Student: The target is a DUF1330 domain-containing protein from a Leptospiraceae bacterium: MFMLYILVKLRIHADRLSEFEEYEERALSILRKHGGNLLYRLRPAREARTNNAHGFLDAEQNTEMITEIHLLHFPDYDSFQRYGQCPEKERLQAERDLIIAHTDIQLCNALQRPPF

The starting binder is a nanobody, numbered sequentially rather than by an antibody scheme: QVQLVESGGGLVQAGGSLRLSCAASGRTSSLYIMGWFRQAQGKEREFVATIKWSDGSTYYTNSVKGRFTISRDDATNTVYLQMNSLKPEDTAIYYCAATSFTLSGGLQYPELYNYWGQGTQVTVSS

A model of the two together, with the target as the first chain:
């Protein structure tokens, strides 16, 4: 059985974090229905809440993004493909597009431990 | 639910040009990115180019930048790959691919593409 590990970096509109939490709960339900799991949900430690907490935002943009890093797992490629094709995921897409500005994905191999 | 049909492959001399077409049909409203991968004999399938439906932005693998252009026709749900200055190294089966995932990065991973065409052969002779 091949296992799929997927590292997802999300850039979320900071003024939509409460909407993101509600969206994410429904999105995770769909993910789990197709055998997927959210193993870790992380924010960068140095700016985990908002960029404006330290005054480093570009004053001319008047916008903020929150970065989240998610590690997903699927038991195999077919499960991940079925998740990608499911109609329930499509129904959430318009809402997702308003909440999440960017999605970067890396496919990852699990290592047992480094050689040293 | 979505069907992709490629056309336009063939035999061409080095330095020549070809245009590939990929027509999408079925439930195409669920598609967010379409593009092209290629597979040379004995090699792994590799990313060539993609275009996002939402804003028309394009992405290319380095070996084809400046030579290949991806474009789309919204009216017909068709994506084109204009291949200029072809080299023997471009010889491969070219596959149209599409994904329902909204991606800004990770476009090079074939596993993230949910729909695939059957492929069209491009042969570039020296």
């Amino acid at each position: 059985m091949f296992m799929l590990y997927i590292l997802v970096k999300l850039r979320i509109h900071a003024d939509r974090l409460s909407e993101f939490e509600e969206y994410e709960e429904r999105a995770l339900s769909i993910l789990r229905k197709h055998g997927g799991n959210l193993l870790y949900r992380l924010r960068p430690a140095r700016e985990a809440r908002t960029n404006n907490a330290h005054g480093f935002l570009d004053a001319e943009q008047n916008t903020e993004m929150i970065t989240e890093i998610h590690l997903l797992h699927f038991p195999d490629y077919d499960s991940f493909q079925r998740y990608g094709q499911c109609p329930e995921k499509e129904r959430l897409q318009a809402e997702r597009d308003l909440i999440i500005a960017h999605t970067d994905i890396q496919l990852c191999n699990a290592l047992q431990r480094p050689p040293f | 639910q979505v069907q992709l049909v490629e056309s336009g492959g063939g035999l061409v001399q080095a330095g020549g040009s070809l245009r590939l077409s990929c027509a999408a049909s079925g439930r195409t409203s669920s598609l967010y990115i379409m593009g092209w991968f290629r597979q040379a004999q004995g090699k792994e399938r590799e990313f060539v180019a993609t275009i996002k439906w939402s804003d028309g932005s394009t992405y290319y693998t380095n070996s084809v930048k400046g030579r290949f252009t991806i474009s789309r026709d919204d009216a017909t749900n068709t994506v084109y790959l204009q291949m200029n200055s072809l080299k023997p190294e471009d010889t491969a089966i070219y596959y149209c691919a599409a994904t329902s995932f909204t991606l800004s990065g990770g476009l090079q991973y074939p596993e993230l593409y949910n729909y695939w065409g059957q492929g069209t052969q491009v042969t570039v002779s020296s």

Where does it sit?

Tutor: On the target's helical stretch from Tyr77 to Asp97 and its strand from Thr103 to Leu107. The binder's CDR3 spans both, while CDR1 lies by target Glu90 and Gln93. All structures and binding outcomes here are computer predictions, not measurements. Each design is compared with the template, the best design so far.

Student: Gain, loss or no change from Y113D?

Tutor: A large predicted loss. In CDR3, binder Tyr113 hydrogen-bonds to target Gln81 through its backbone. With aspartate, the nanobody cannot be placed reliably, which that backbone contact alone doesn't explain.

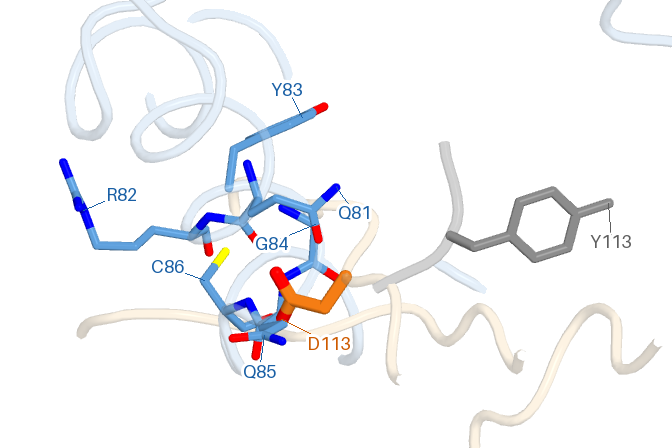
Y113D is overlaid on the template's pose near target Gln81 to Cys86, with the old side chain gray, the new one orange and target residues blue. These views use one predicted model apiece and draw its polar contacts as dashes; only those that persist from model to model count as bonds in the text.

Student: Is binding lost with S100T?

Tutor: No, it's predicted to improve. In CDR3, Thr100 keeps serine's hydrogen bond to the backbone of target Gly84 and adds one from its own backbone to target Lys89. Threonine retains the hydroxyl, and its branching may steady the loop. This becomes the template.

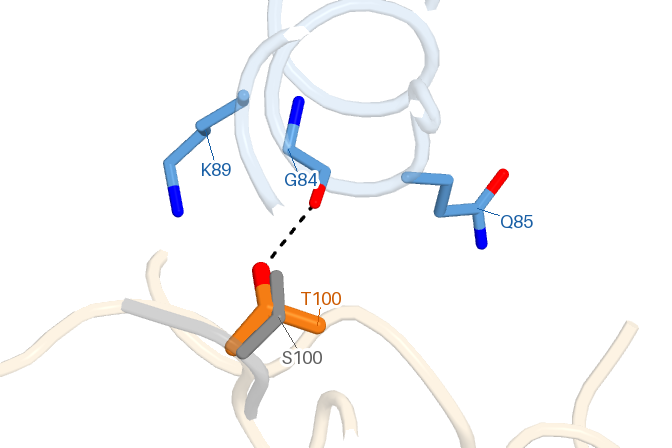
S100T is shown with target Gly84, Gln85 and Lys89.

Student: Is R27I+S29T+G105V something I'd regret ordering?

Tutor: Probably; predicted binding gets worse. In CDR1, Arg27 loses its salt bridge to target Glu90 and its hydrogen bond to target Gln85, while Ser29 loses its bond to that glutamate. In CDR3, Val105 only grazes the strand with which glycine formed backbone hydrogen bonds. Any of the three mutations could be responsible.

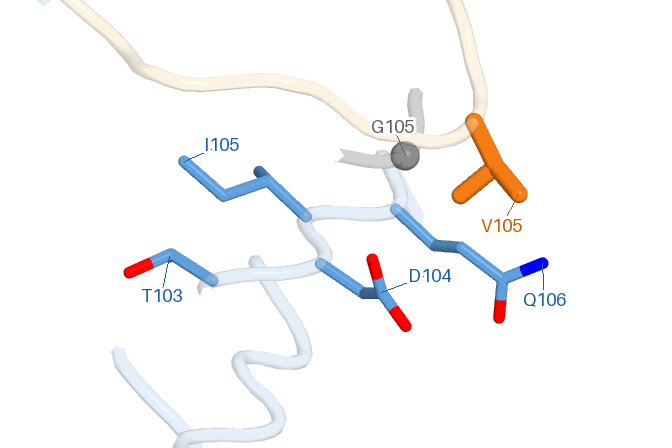
G105V is shown with target Thr103 to Gln106.

Student: Rate G105D as a modification.

Tutor: Harmful to predicted binding. Binder Asp105 keeps the backbone bonds to target Thr103 and Asp104 but loses the one to target Ile105. Its carboxylate also sits near that of target Asp104, so repulsion may contribute.

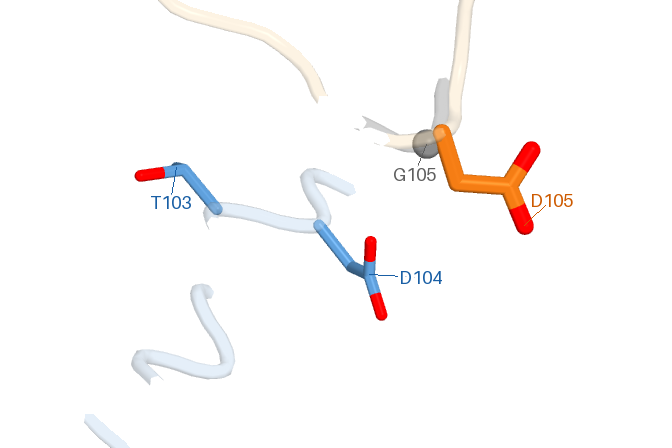
G105D is shown with target Thr103 and Asp104.

Student: How would binding shift if the binder took on N114F?

Tutor: It's predicted to strengthen. In CDR3, Asn114 rests against target Gly84 and Gln85. Phenylalanine keeps the backbone bond to Gln85 and covers target Phe80, Gln81 and Gly84. Burying a ring against this helix plausibly outweighs the loss of binder Tyr113's backbone bond. N114F joins S100T in the template.

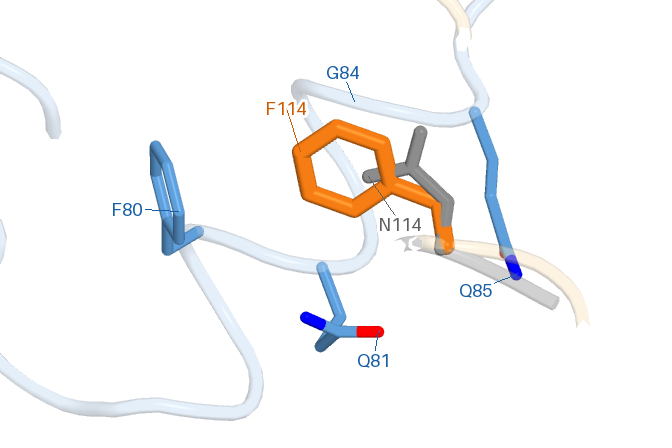
N114F is shown with target Phe80, Gln81, Gly84 and Gln85.

Student: How would you characterise the impact of L103D on the bound state?

Tutor: The modelled bound state is greatly destabilised. In CDR3, Leu103 lies against target Ile105. Aspartate gives up that hydrophobic contact and brings a negative charge close to target Asp104, apparently without compensation in this template.

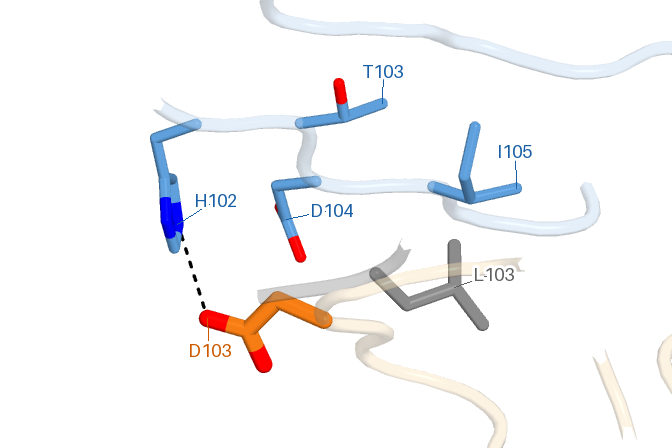
L103D is shown with target His102 to Ile105.

Student: Gain, loss or no change from S30P+F101M+Y109K?

Tutor: A large predicted loss. Binder Pro30 drops serine's contact with target Glu90. Binder Phe101 touches target Phe80, Tyr83, Lys89 and Ile105, whereas methionine keeps only Ile105. Binder Lys109 abandons tyrosine's contacts with target Gln106 and Leu107. Three patches suffer together, so the blame can't be assigned.

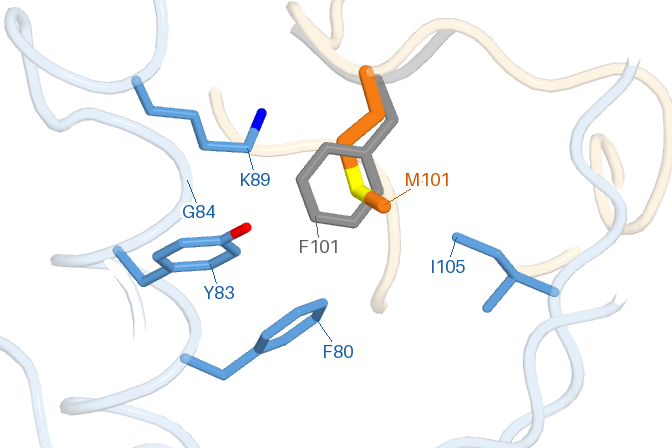
F101M is shown with target Phe80, Tyr83, Lys89 and Ile105.

Student: Is binding lost with F101L?

Tutor: No, it's predicted to be roughly preserved. Binder Leu101 only brushes target Phe80, Lys89 and Ile105, so the ring's closer packing seems dispensable when a smaller hydrophobic side chain replaces it. The template keeps phenylalanine.

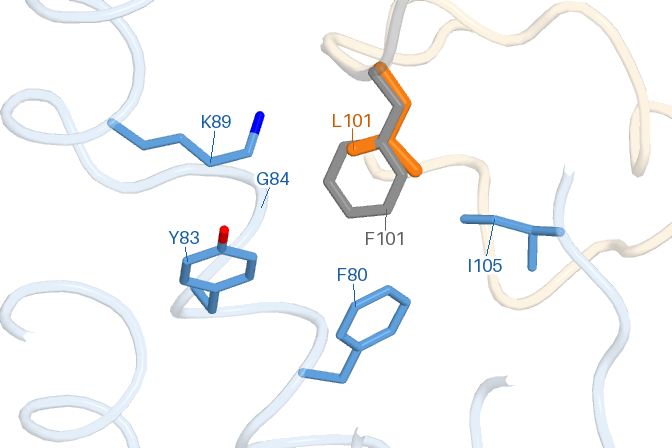
F101L is shown with target Phe80, Tyr83, Lys89 and Ile105.

Student: Would I regret ordering T100L+G106A+F114L?

Tutor: Probably; predicted binding gets far worse, and no reliable bound arrangement emerges. The binder loses Thr100's hydroxyl and Phe114's ring, and gains a methyl at Gly106, which skims target Ile105. Each could matter, but there are no dependable new contacts to judge by.

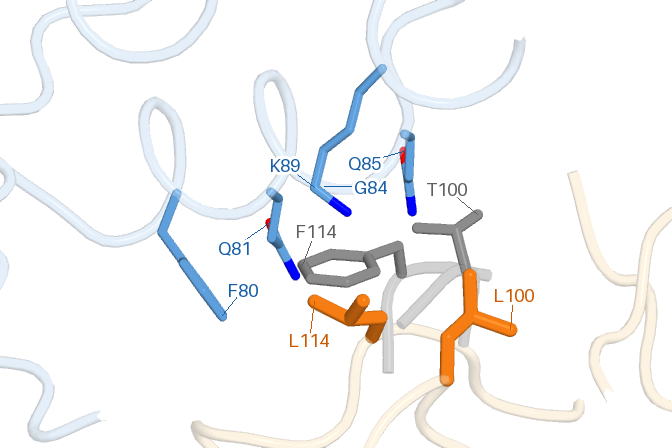
F114L and T100L are shown with target Phe80, Gln81, Gly84, Gln85 and Lys89.

Student: How do you rate G105L?

Tutor: Very harmful, by prediction. Binder Leu105 keeps glycine's backbone bonds and even leans on target Asp104, though binder Ser104 stops packing against target His102. That hardly explains so large a drop. Since the valine and aspartate designs also suffer, I infer that the loop needs glycine's small size or flexibility.

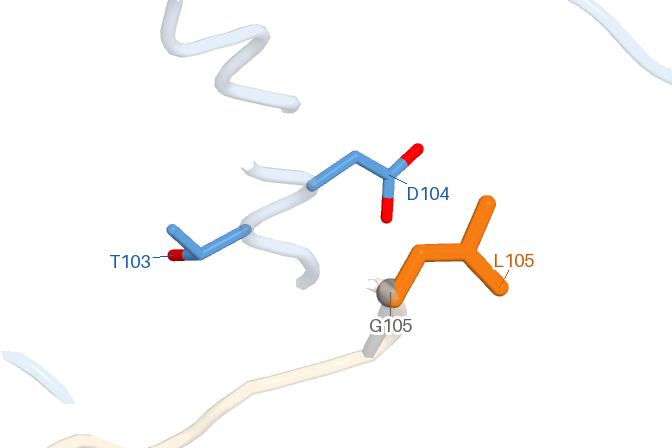
G105L is shown with target Thr103 and Asp104.

Student: How would binding shift with F101L+T102D+L103D?

Tutor: It's predicted to strengthen. Binder Asp102 turns threonine's hydrogen bond with target Arg96 into a salt bridge, while binder Leu101 packs only against target Ile105. Binder Asp103 still sits near target Asp104, but now hydrogen-bonds to Ile105's backbone. Binder Tyr32 gains contacts with target Asp97, and binder Ser104 trades target His102 for Asp104.

Alone, F101L is neutral and L103D very harmful, so T102D may help the loop settle in a way that accommodates its neighbouring aspartate. It isn't tested alone, however, so the credit belongs to the combination. All three enter the template.

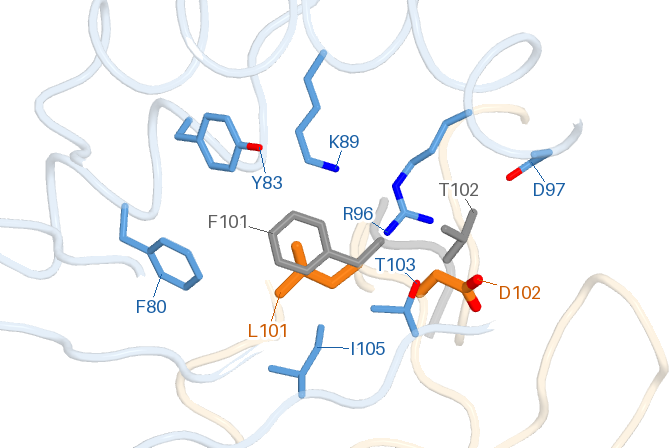
F101L and T102D are shown with target residues including Phe80, Arg96, Asp97 and Ile105.

Student: What is the impact of L112I on the bound state?

Tutor: The modelled complex is greatly destabilised. In CDR3, Leu112 rests on target Phe80, while isoleucine meets target Leu107 instead. Several CDR1 contacts disappear, and although binder Gly105 regains strand bonds missing from this template, they don't compensate. Shape seems to matter, since isoleucine is similarly hydrophobic but branches nearer the backbone.

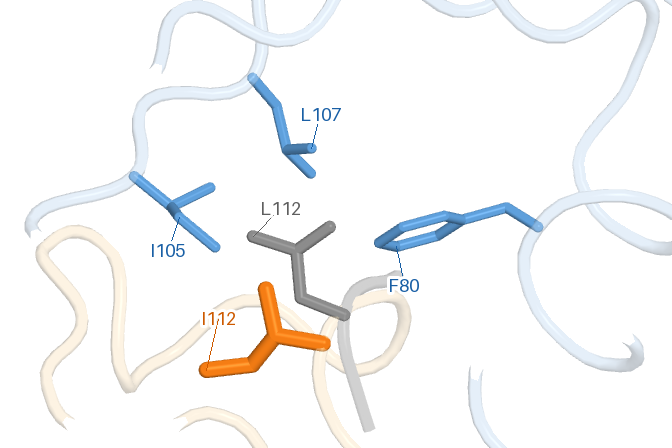
L112I is shown with target Phe80, Ile105 and Leu107.

Student: Gain, loss or no change from Y32D?

Tutor: A large computed loss. In CDR1, Tyr32 lies against target Gln93 and Asp97 and hydrogen-bonds to the latter. Aspartate makes no lasting contact, probably because it is too short and carries the same charge as Asp97.

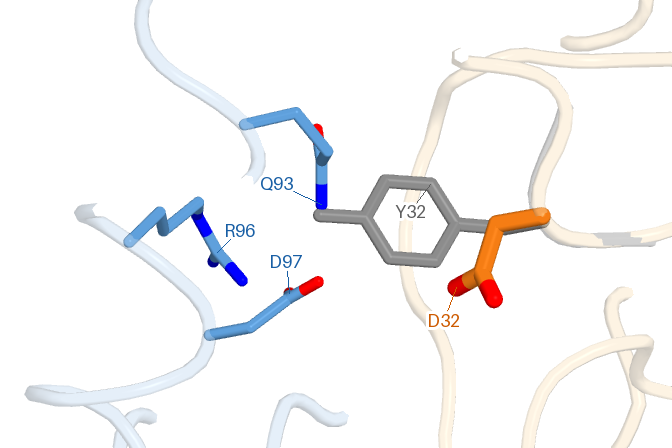
Y32D is shown with target Gln93, Arg96 and Asp97.

Student: Is binding lost with Y109H?

Tutor: No, it's expected to stay about the same. Binder His109 loses tyrosine's contact with target Gln106 but stays against target Leu107, while binder Glu111 and Tyr113 pick up contacts with target Tyr77. A smaller ring appears adequate, though the template stays as it is.

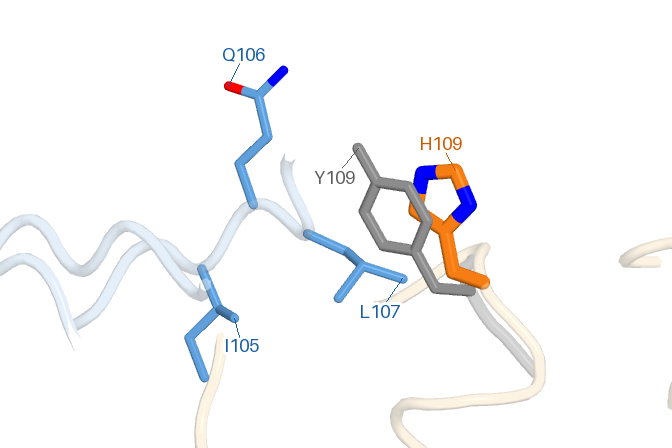
Y109H is shown with target Ile105, Gln106 and Leu107.

Student: Is T100I+Y109H+Y113D something I'd regret ordering?

Tutor: Probably; predicted binding gets far worse, with no trustworthy placement of the nanobody. Binder Thr100, which bonds to target Gly84 and Lys89, loses its hydroxyl. Binder Tyr113 only grazes target Tyr77 here, yet Y113D alone badly hurts the starting design. Since Y109H alone is tolerated, the other two are the likelier causes.

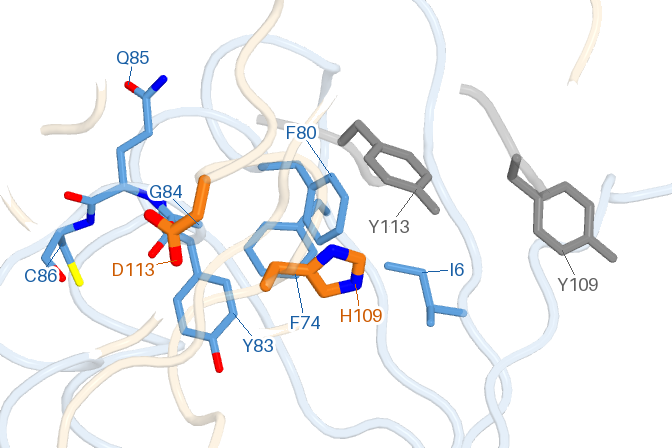
Y109H and Y113D are overlaid on the template's pose, with target residues including Phe80 and Tyr83 to Cys86.

Student: Rate T100E as a modification.

Tutor: Very harmful to predicted binding. Binder Glu100 loses threonine's hydrogen bonds and makes only glancing contact with target Gly84, Lys89 and Gln93. Binder Asp102's salt bridge to target Arg96 also goes. Despite the nearby positive lysine, glutamate is probably too long, and it cannot donate a hydrogen bond as a hydroxyl does.

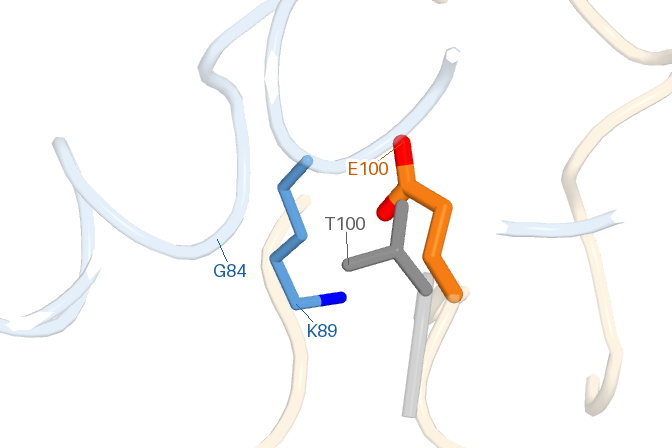
T100E is shown with target Gly84 and Lys89.

Student: Which design comes out best?

Tutor: The one carrying S100T+F101L+T102D+L103D+N114F, which has a confidently modelled interface and is predicted to bind far better than the start. Its sequence is: QVQLVESGGGLVQAGGSLRLSCAASGRTSSLYIMGWFRQAQGKEREFVATIKWSDGSTYYTNSVKGRFTISRDDATNTVYLQMNSLKPEDTAIYYCAATTLDDSGGLQYPELYFYWGQGTQVTVSS

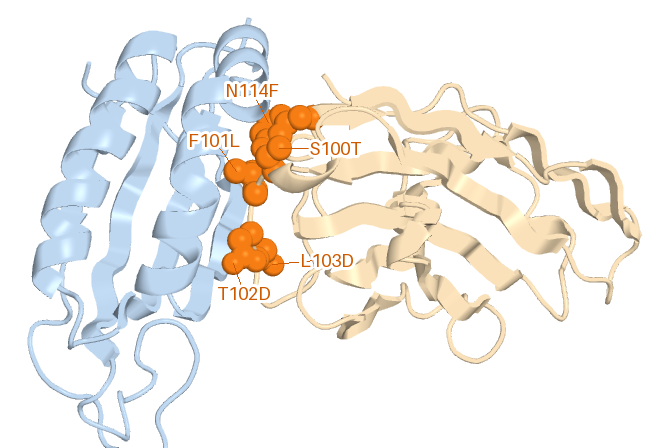
The whole final complex is shown with the target pale blue, the binder pale orange and side chains that differ from the start as orange spheres.

Student: So what does this target want from a binder?

Tutor: Along the helices, the predictions favor threonine at binder position 100, bonding to target Gly84 and Lys89, with binder Phe114 and Leu112 against target Phe80. They also favor keeping binder Tyr32 by target Asp97 and, less certainly, binder Arg27 and Ser29 by target Glu90. Binder Asp102, facing target Arg96, is favored as a set with binder Leu101 and Asp103. Binder position 101 accepts phenylalanine or leucine, and 109 tyrosine or histidine.

In the binder, the predictions argue against replacing Gly105, putting larger side chains without a hydroxyl at 100, using isoleucine at 112, or placing aspartate at 32, at 113, or on its own at 103.